A phenylalanine on a strand of the target, flanked by leucines and threonines, forms a hydrophobic patch with charged and polar residues around it. The target is a MoaD family protein from Halobacteroidaceae, and the binder is a helical minibinder of 93 residues. All structures, and all gains, losses and ties in binding, are computed estimates rather than measurements.

Target sequence: MKVKLLATLRDITDCKEVCLEASNINQVIDELIAEYGSAMENKLLDDKEVRESLTILVNGRNILYLDGLETELKTKDVVTIFPRVAGG

Starting binder sequence: QSIRELIRLARNLLNAIDEALDDDPEVNFRVLDKFIRAYDRVQERFSEYEEENGEEGIDPEMVEKFMKLMRKITDKMEELYDRAEERRRRRNQ

In silico complex, binder last:
């Protein structure tokens, strides 16, 4: 599937989107960290947990209204990740 | 018609984002945060619509139209984010 990243995450990946093979959102997070290392981990995780400040969409729907991090993914799905900007 | 209202809300949000992109090319993070919150509210109302109507009460063509608008909104929010980040960089130079 395609994973679209916001500009600050793009500074790590050097591209607007990446292609991954993952069956759920947890695996997307794991694959991004495995590929891009601690810089990506610092952007995605807080104390080993996925940051609550991230907005994660599957085909435009917020995973809060799906199955959260366990939301299942298909090859044609598009995942979008961007930080929710609150206070800074 | 609650799906028609959701489509109207999504269209209004898309138009507001387009207006911000046209009228204020140096969008800041406060403007972006307001649009993200509005987007989340529309998503919440859509989930409530789905729960209240079930499969038999959902018109798949109207839902597809709504989802297309929501995807366009995410594309526009990405552009707003890029502009807000560019403004921050310029201030730091």
């Amino acid at each position: 599937m395609k994973v679209k990243l916001l500009a600050t995450l793009r500074d790590i990946t050097d591209c607007k989107e990446v292609c991954l093979e993952a069956s759920n959102i947890n695996q997307v997070i794991d694959e991004l960290i495995a590929e891009y290392g601690s810089a990506m981990e610092n952007k995605l995780l807080d104390d080993k947990e996925v940051r609550e400040s991230l907005t994660i969409l599957v085909n435009g729907r917020n995973i809060l209204y799906l199955d959260g991090l366990e939301t299942e993914l298909k090859t044609k799905d598009v995942v979008t990740i961007f930080p929710r900007v609150a206070g800074g | 018609q609650s799906i028609r209202e959701l489509i109207r809300l999504a269209r209004n949000l898309l138009n507001a984002i387009d207006e911000a992109l046209d009228d204020d090319p140096e969008v800041n993070f406060r403007v972006l945060d307001k649009f993200i919150r509005a987007y989340d509210r529309v998503q919440e109302r859509f989930s409530e619509y789905e729960e209240e109507n079930g499969e038999e009460g959902i018109d798949p063509e109207m839902v597809e139209k709504f989802m297309k608008l929501m995807r366009k909104i995410t594309d526009k929010m990405e552009e707003l984010y890029d502009r807000a980040e560019e403004r921050r960089r310029r201030r730091n130079q």

The first design puts leucine in place of Met70 in the binder's third helix, and predicted binding improves. The starting binder has no reliable placement on the target, whereas this one settles with Leu70 just grazing the target's Gly60 and Arg61. So light a contact hardly explains the gain. This design becomes the current lead.

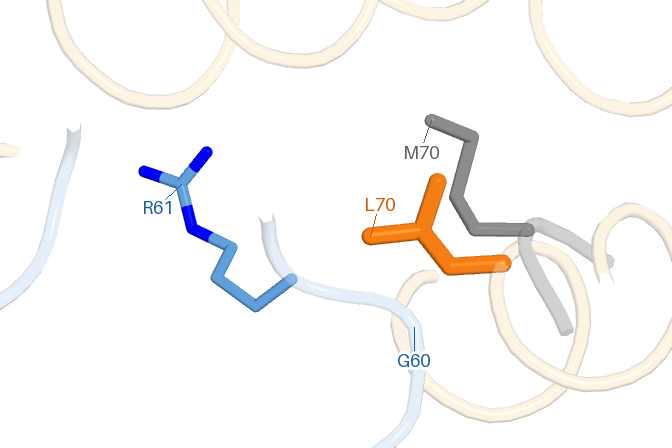
Leucine in place of Met70 near the target's Gly60 and Arg61, with the old side chain gray, the new one orange and target residues blue. In every panel, a dashed line is a polar contact in that particular model; the text follows the consensus of the predictions, so the two can differ.

With leucine in place of Ile36, tyrosine in place of Met67 and asparagine in place of Tyr81, the interface is predicted to bind better. Leu36, in the second helix, keeps the contact with the target's Phe82 and adds Thr55. Tyr67 hydrogen-bonds to the target's Arg61, which methionine only brushed. Asn81 gives up much of the tyrosine's packing but stays against the target's Leu6, and it bonds to the backbone of Ala7 instead of Pro83. The credit cannot be divided, and all three changes enter the current lead.

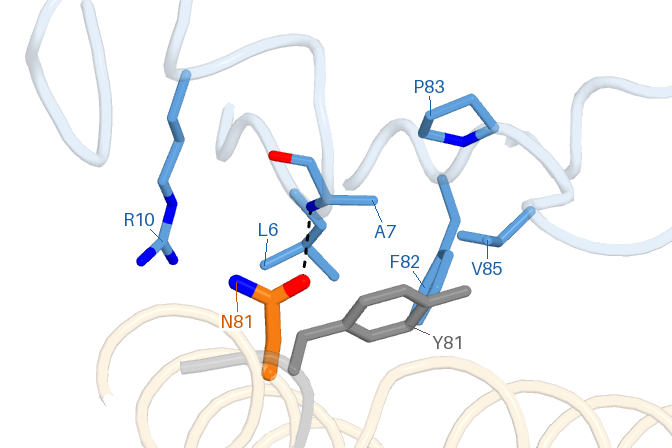
Asparagine in place of Tyr81, with the target's Leu6, Ala7, Phe82 and Pro83.

Given glutamate in place of Asp33, tryptophan in place of Leu36 and lysine in place of Thr74, predicted affinity falls sharply. No dependable complex emerges. In the current lead, Asp33 pairs with the target's Arg84, Leu36 rests on Thr55 and Phe82, and Thr74 rests on Leu57 and Thr80. A bulky ring and a long charged chain may fit poorly on this patch, so far covered by compact residues.

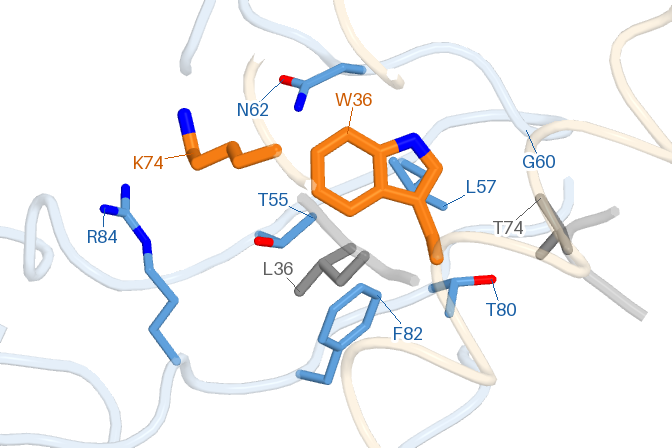
Tryptophan in place of Leu36 and lysine in place of Thr74, with the target's Thr55, Leu57, Thr80 and Phe82.

The next design has histidine in place of Leu32, arginine in place of Gln43 and leucine in place of Glu78, and modelled binding deteriorates severely. Again the binder cannot be placed with confidence. Leu32 normally lies on the target's Phe82, Gln43 hydrogen-bonds to the backbone of the target's Gly60 and Asn62, and Glu78 forms a salt bridge with the target's Lys4. Any of these could be the costly one to disturb, and Arg43 would also bring positive charge near the target's Arg61.

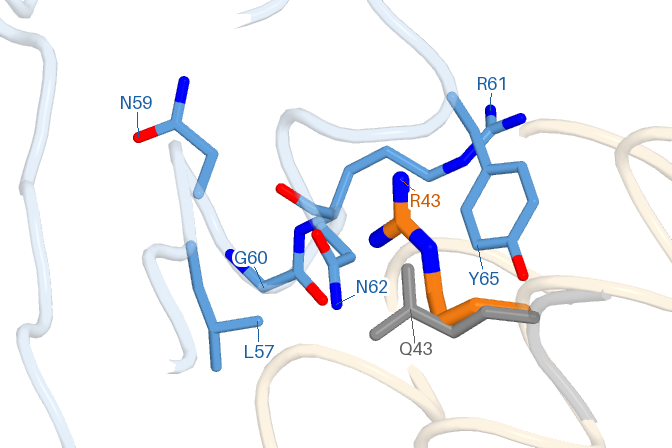
Arginine in place of Gln43, laid onto the earlier design's pose beside the target's Gly60, Arg61, Asn62 and Tyr65.

A variant with serine in place of Leu70, valine in place of Asn81 and glutamine in place of Glu85 is predicted to bind worse. Ser70 no longer reaches the target's Arg61. Val81 lies against the target's Leu6 and Ala7, but its side chain cannot make the hydrogen bond to the Ala7 backbone. Gln85 turns a like-charge encounter with the target's Asp11 into a hydrogen bond, at the price of the salt bridge to Arg10. The lost polar links may outweigh the new ones.

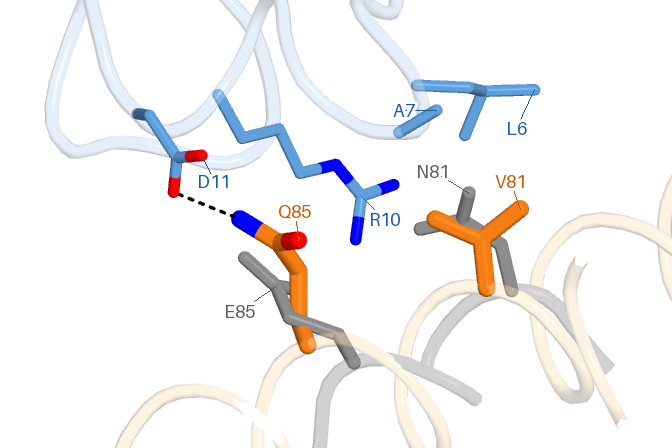
Valine in place of Asn81 and glutamine in place of Glu85, with the target's Leu6, Ala7, Arg10 and Asp11.

With alanine in place of Arg30, affinity is expected to stay about the same. Neither side chain has a lasting contact with the target. A salt bridge between the binder's Asp40 and the target's Arg84 disappears, which suggests that it contributes little. The current lead is unchanged.

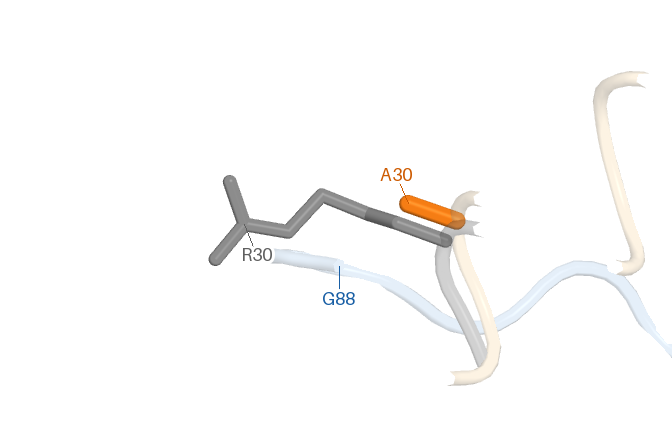
Alanine in place of Arg30, with the target's Gly88.

For tyrosine in place of Phe29, glutamine in place of Arg37 and isoleucine in place of Arg88, computed binding is essentially unchanged. Tyr29 keeps the contact with the target's Ala7 and adds Val85. Gln37 removes a positive charge near the target's Arg84, while Ile88 forfeits the salt bridge to the target's Asp11. The effects may cancel or may each be small, and none of the changes is adopted here.

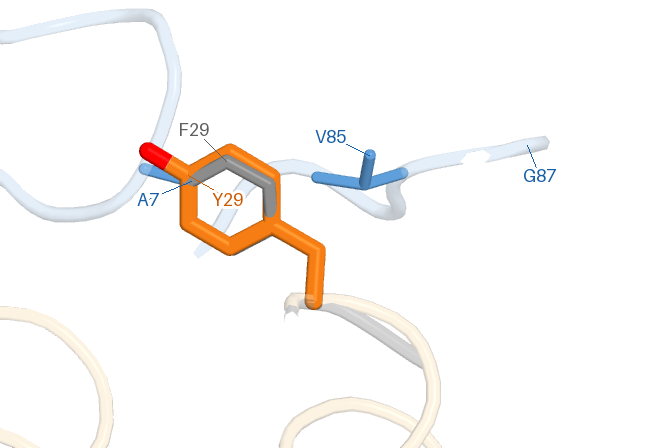
Tyrosine in place of Phe29, with the target's Ala7 and Val85.

The design with methionine in place of Leu36, asparagine in place of Glu44 and phenylalanine in place of Arg88 has a weaker predicted interface. Met36 holds the target's Phe82 but loses Thr55, and Asn44 settles against the target's Tyr65. Phe88 drops the link to the target's Asp11, as Ile88 did without an overall penalty. The flexible methionine is a plausible cause, though it is not tested alone.

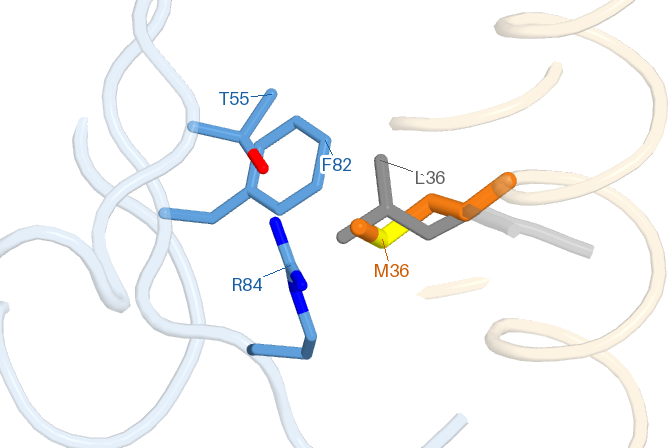
Methionine in place of Leu36, with the target's Thr55 and Phe82.

With glutamine in place of Asp33, leucine in place of Gln43 and glutamate in place of Asp75, affinity is expected to decrease. Gln33 exchanges the salt bridge with the target's Arg84 for a hydrogen bond to the Val85 backbone, and Glu75 loses a faint contact with the target's Lys4. Leu43 still lies against the target's Arg61, Asn62 and Tyr65, but the bonds to that loop's backbone are gone. Packing alone may not substitute for an amide there.

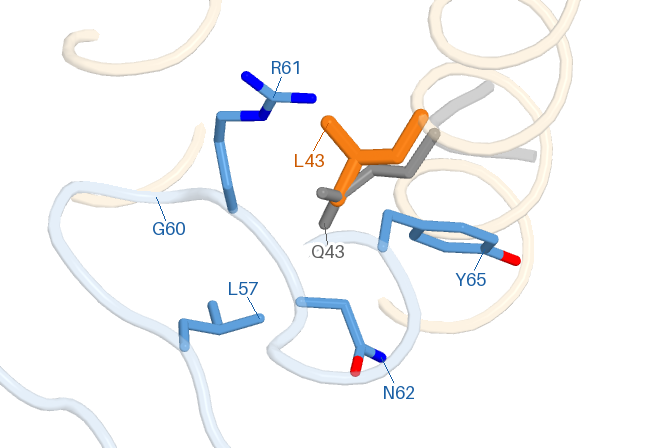
Leucine in place of Gln43, with the target's Gly60, Arg61, Asn62 and Tyr65.

For asparagine in place of Gln43, serine in place of Asp75 and alanine in place of Glu78, modelled binding deteriorates greatly. There is no trustworthy structure from which to read new contacts. Asparagine keeps the amide but is one carbon shorter, so it may fall short of the target's loop. Alanine can neither pair with the target's Lys4 nor cover Leu6 as Glu78 does.

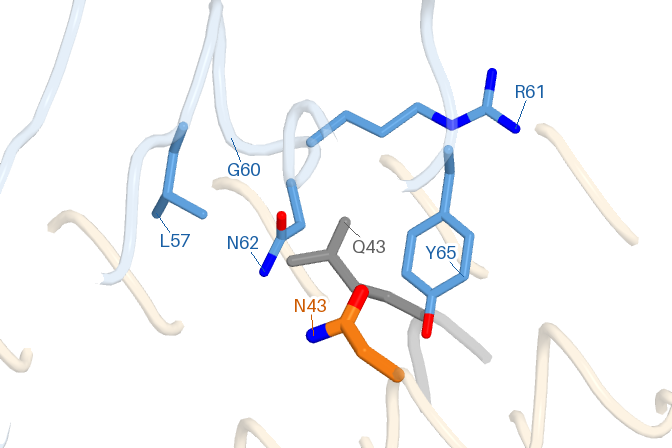
Asparagine in place of Gln43, with the target's Gly60, Arg61, Asn62 and Tyr65.

The variant with tyrosine in place of Phe29, alanine in place of Arg30 and glutamate in place of Arg71 is predicted to bind better. Tyr29 again spans the target's Ala7 and Val85, Ala30 makes no steady contact, and Glu71 only skims the target's Asn59, on which the arginine rested. Elsewhere, the binder's Asp40 trades the target's Arg84 for a hydrogen bond to Asn62, and the binder's Phe46 and Glu50 let go of the target's Arg61. Tyr29 and Ala30 each appeared in a neutral design, so either Glu71 or the combination may matter, perhaps by making the binder less positive near the target's arginines. This design becomes the current lead.

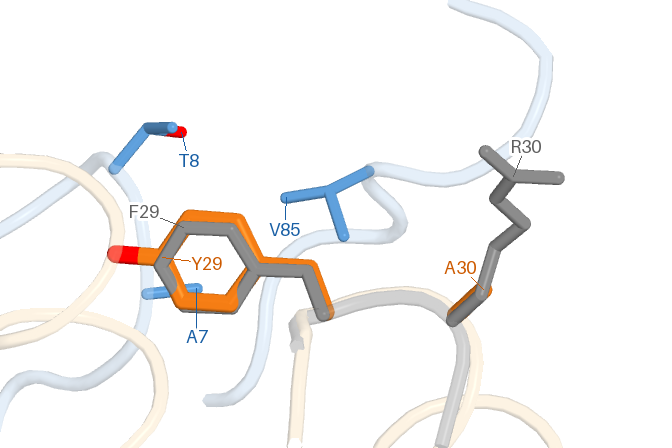
Tyrosine in place of Phe29 and alanine in place of Arg30, with the target's Ala7, Thr8 and Val85.

Given phenylalanine in place of Leu36, glycine in place of Asp40 and arginine in place of Glu44, predicted affinity stays put. Phe36 spreads over the target's Leu6, Thr55 and Phe82, but the binder's Met77 loses its hold on Phe82. Gly40 gives up the bond to the target's Asn62, and Arg44 lies on Tyr65 as the glutamate did. Gains and losses may balance, and the current lead stands.

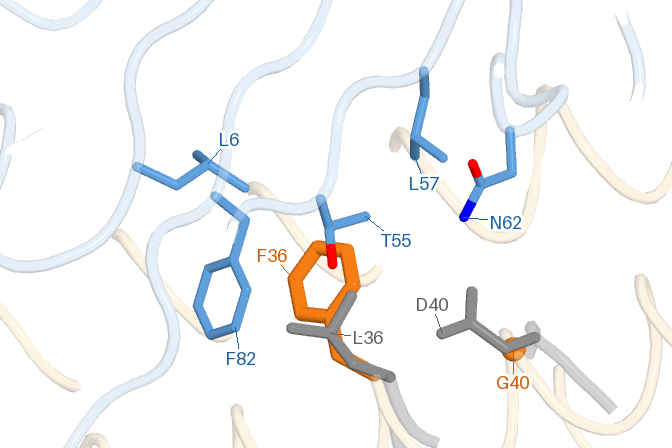
Phenylalanine in place of Leu36 and glycine in place of Asp40, with the target's Leu6, Thr55, Asn62 and Phe82.

With glycine in place of both Glu5 and Asp33, and isoleucine in place of Arg88, computed binding holds roughly level. Binder position 5 has no steady target contact. Gly33 leaves the target's Arg84 and brushes Val85, and the binder's Arg37 no longer sits close to the like charge of Arg84. Ile88 again sheds the salt bridge to the target's Asp11 without a net cost. These changes are set aside.

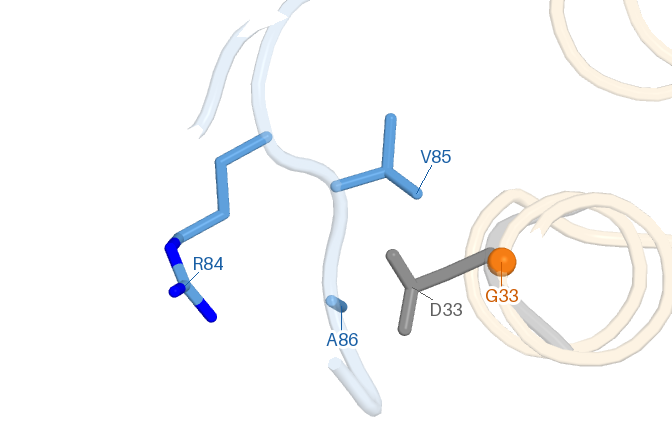
Glycine in place of Asp33, with the target's Arg84, Val85 and Ala86.

The design with asparagine in place of Asp23, leucine in place of Val27 and glycine in place of Asp33 has a stronger predicted interface. Positions 23 and 27, in the binder's first helix and the following loop, have no steady target contact before or after. Gly33 behaves as it did in the preceding design, so the contacts leave the gain unexplained. All three changes join the current lead.

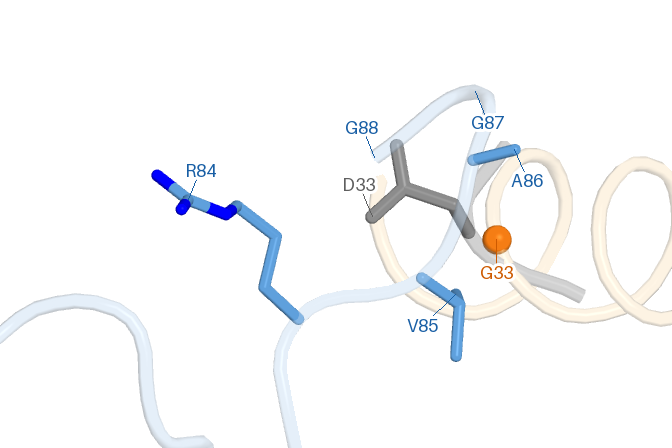
Glycine in place of Asp33, with the target's residues from Arg84 to Gly88.

With isoleucine in place of the binder's Leu6, aspartate in place of Tyr39 and alanine in place of Glu44, affinity is expected to increase greatly. Ile6 stays clear of the target. Asp39 barely reaches the target's Leu57, giving up the tyrosine's packing there and its bond to the Gly60 backbone. Ala44, however, sits against the target's Tyr65, which the glutamate only grazed in the current lead. The binder's Asp40 gains a hydrogen bond to Tyr65, and its Leu70 now packs against the target's Arg61. Smaller side chains may let the helices seat more snugly on this loop, although no change is isolated. This design becomes the current lead.

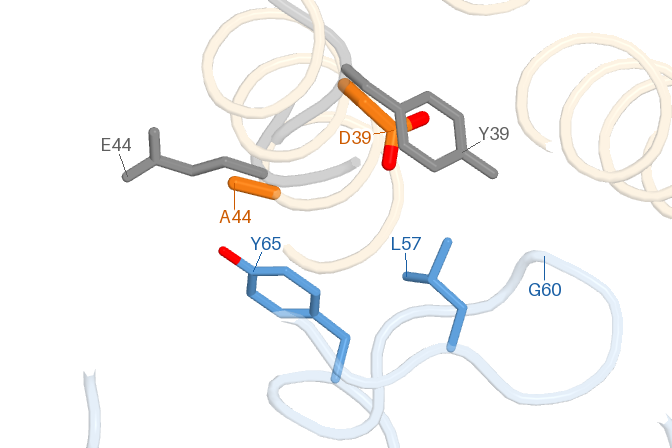
Aspartate in place of Tyr39 and alanine in place of Glu44, with the target's Leu57, Gly60 and Tyr65.

For isoleucine in place of Asn81, predicted binding deteriorates sharply. Ile81 contacts more of the target, covering Leu6, Ala7 and Phe82, but the hydrogen bond to the Ala7 backbone is lost. The binder's other contacts rearrange, with Tyr29 leaving the target's Ala7, Leu32 shifting from Phe82 to Val85, and Leu36 leaving Thr55. This single change accounts for the drop. Together with the valine result, it suggests that the asparagine's bond helps hold the helices in register, which a branched hydrophobic side chain cannot do.

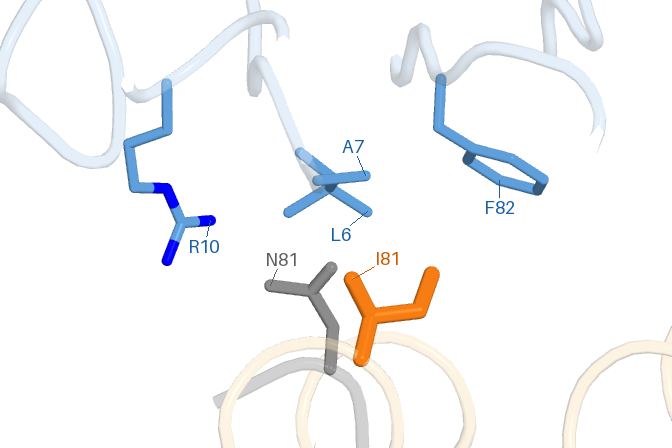
Isoleucine in place of Asn81, with the target's Leu6, Ala7 and Phe82.

The best design overall is therefore the one that introduces Ile6, Asp39 and Ala44. It also carries Asn23, Leu27, Tyr29, Ala30, Gly33, Leu36, Tyr67, Leu70, Glu71 and Asn81. It is predicted to bind far better than the starting binder, and its interface is modelled with confidence.

Final binder sequence: QSIREIIRLARNLLNAIDEALDNDPELNYAVLGKFLRADDRVQARFSEYEEENGEEGIDPEMVEKFYKLLEKITDKMEELNDRAEERRRRRNQ

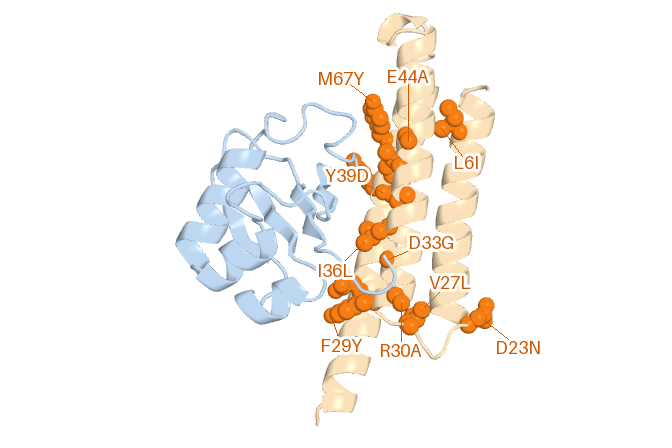
The whole final complex, with the target pale blue, the binder pale orange and side chains that differ from the start as orange spheres.

The predictions favor a binder that covers the target's Phe82 and its neighbors with medium-sized, uncharged side chains: Leu32, Leu36 and Met77 on the ring, and Thr74 on the target's Leu57 and Thr80. Binder position 36 also tolerates phenylalanine. Around this patch, they favor amides that reach the target's backbone, Asn81 to Ala7 and Gln43 to Gly60 and Asn62, with the clearest evidence for Asn81. In the best model, the binder's Asp40, Ala44 and Ser47 meet the target's Tyr65, its Tyr67 and Leu70 meet Arg61, and its Tyr29 covers Ala7, Thr8 and Val85. Acidic binder residues suit the basic edge, with Glu78 pairing with the target's Lys4, Asp82 with Arg10 and Lys16, and Glu85 with Arg10. Salt bridges to the target's Asp11 and Arg84 appear dispensable.

The predictions argue most directly against a branched hydrophobic residue at binder position 81. They also disfavor replacing Gln43 or Glu78, and putting tryptophan or methionine at 36, histidine at 32 or lysine at 74, although each of these is seen only alongside other changes.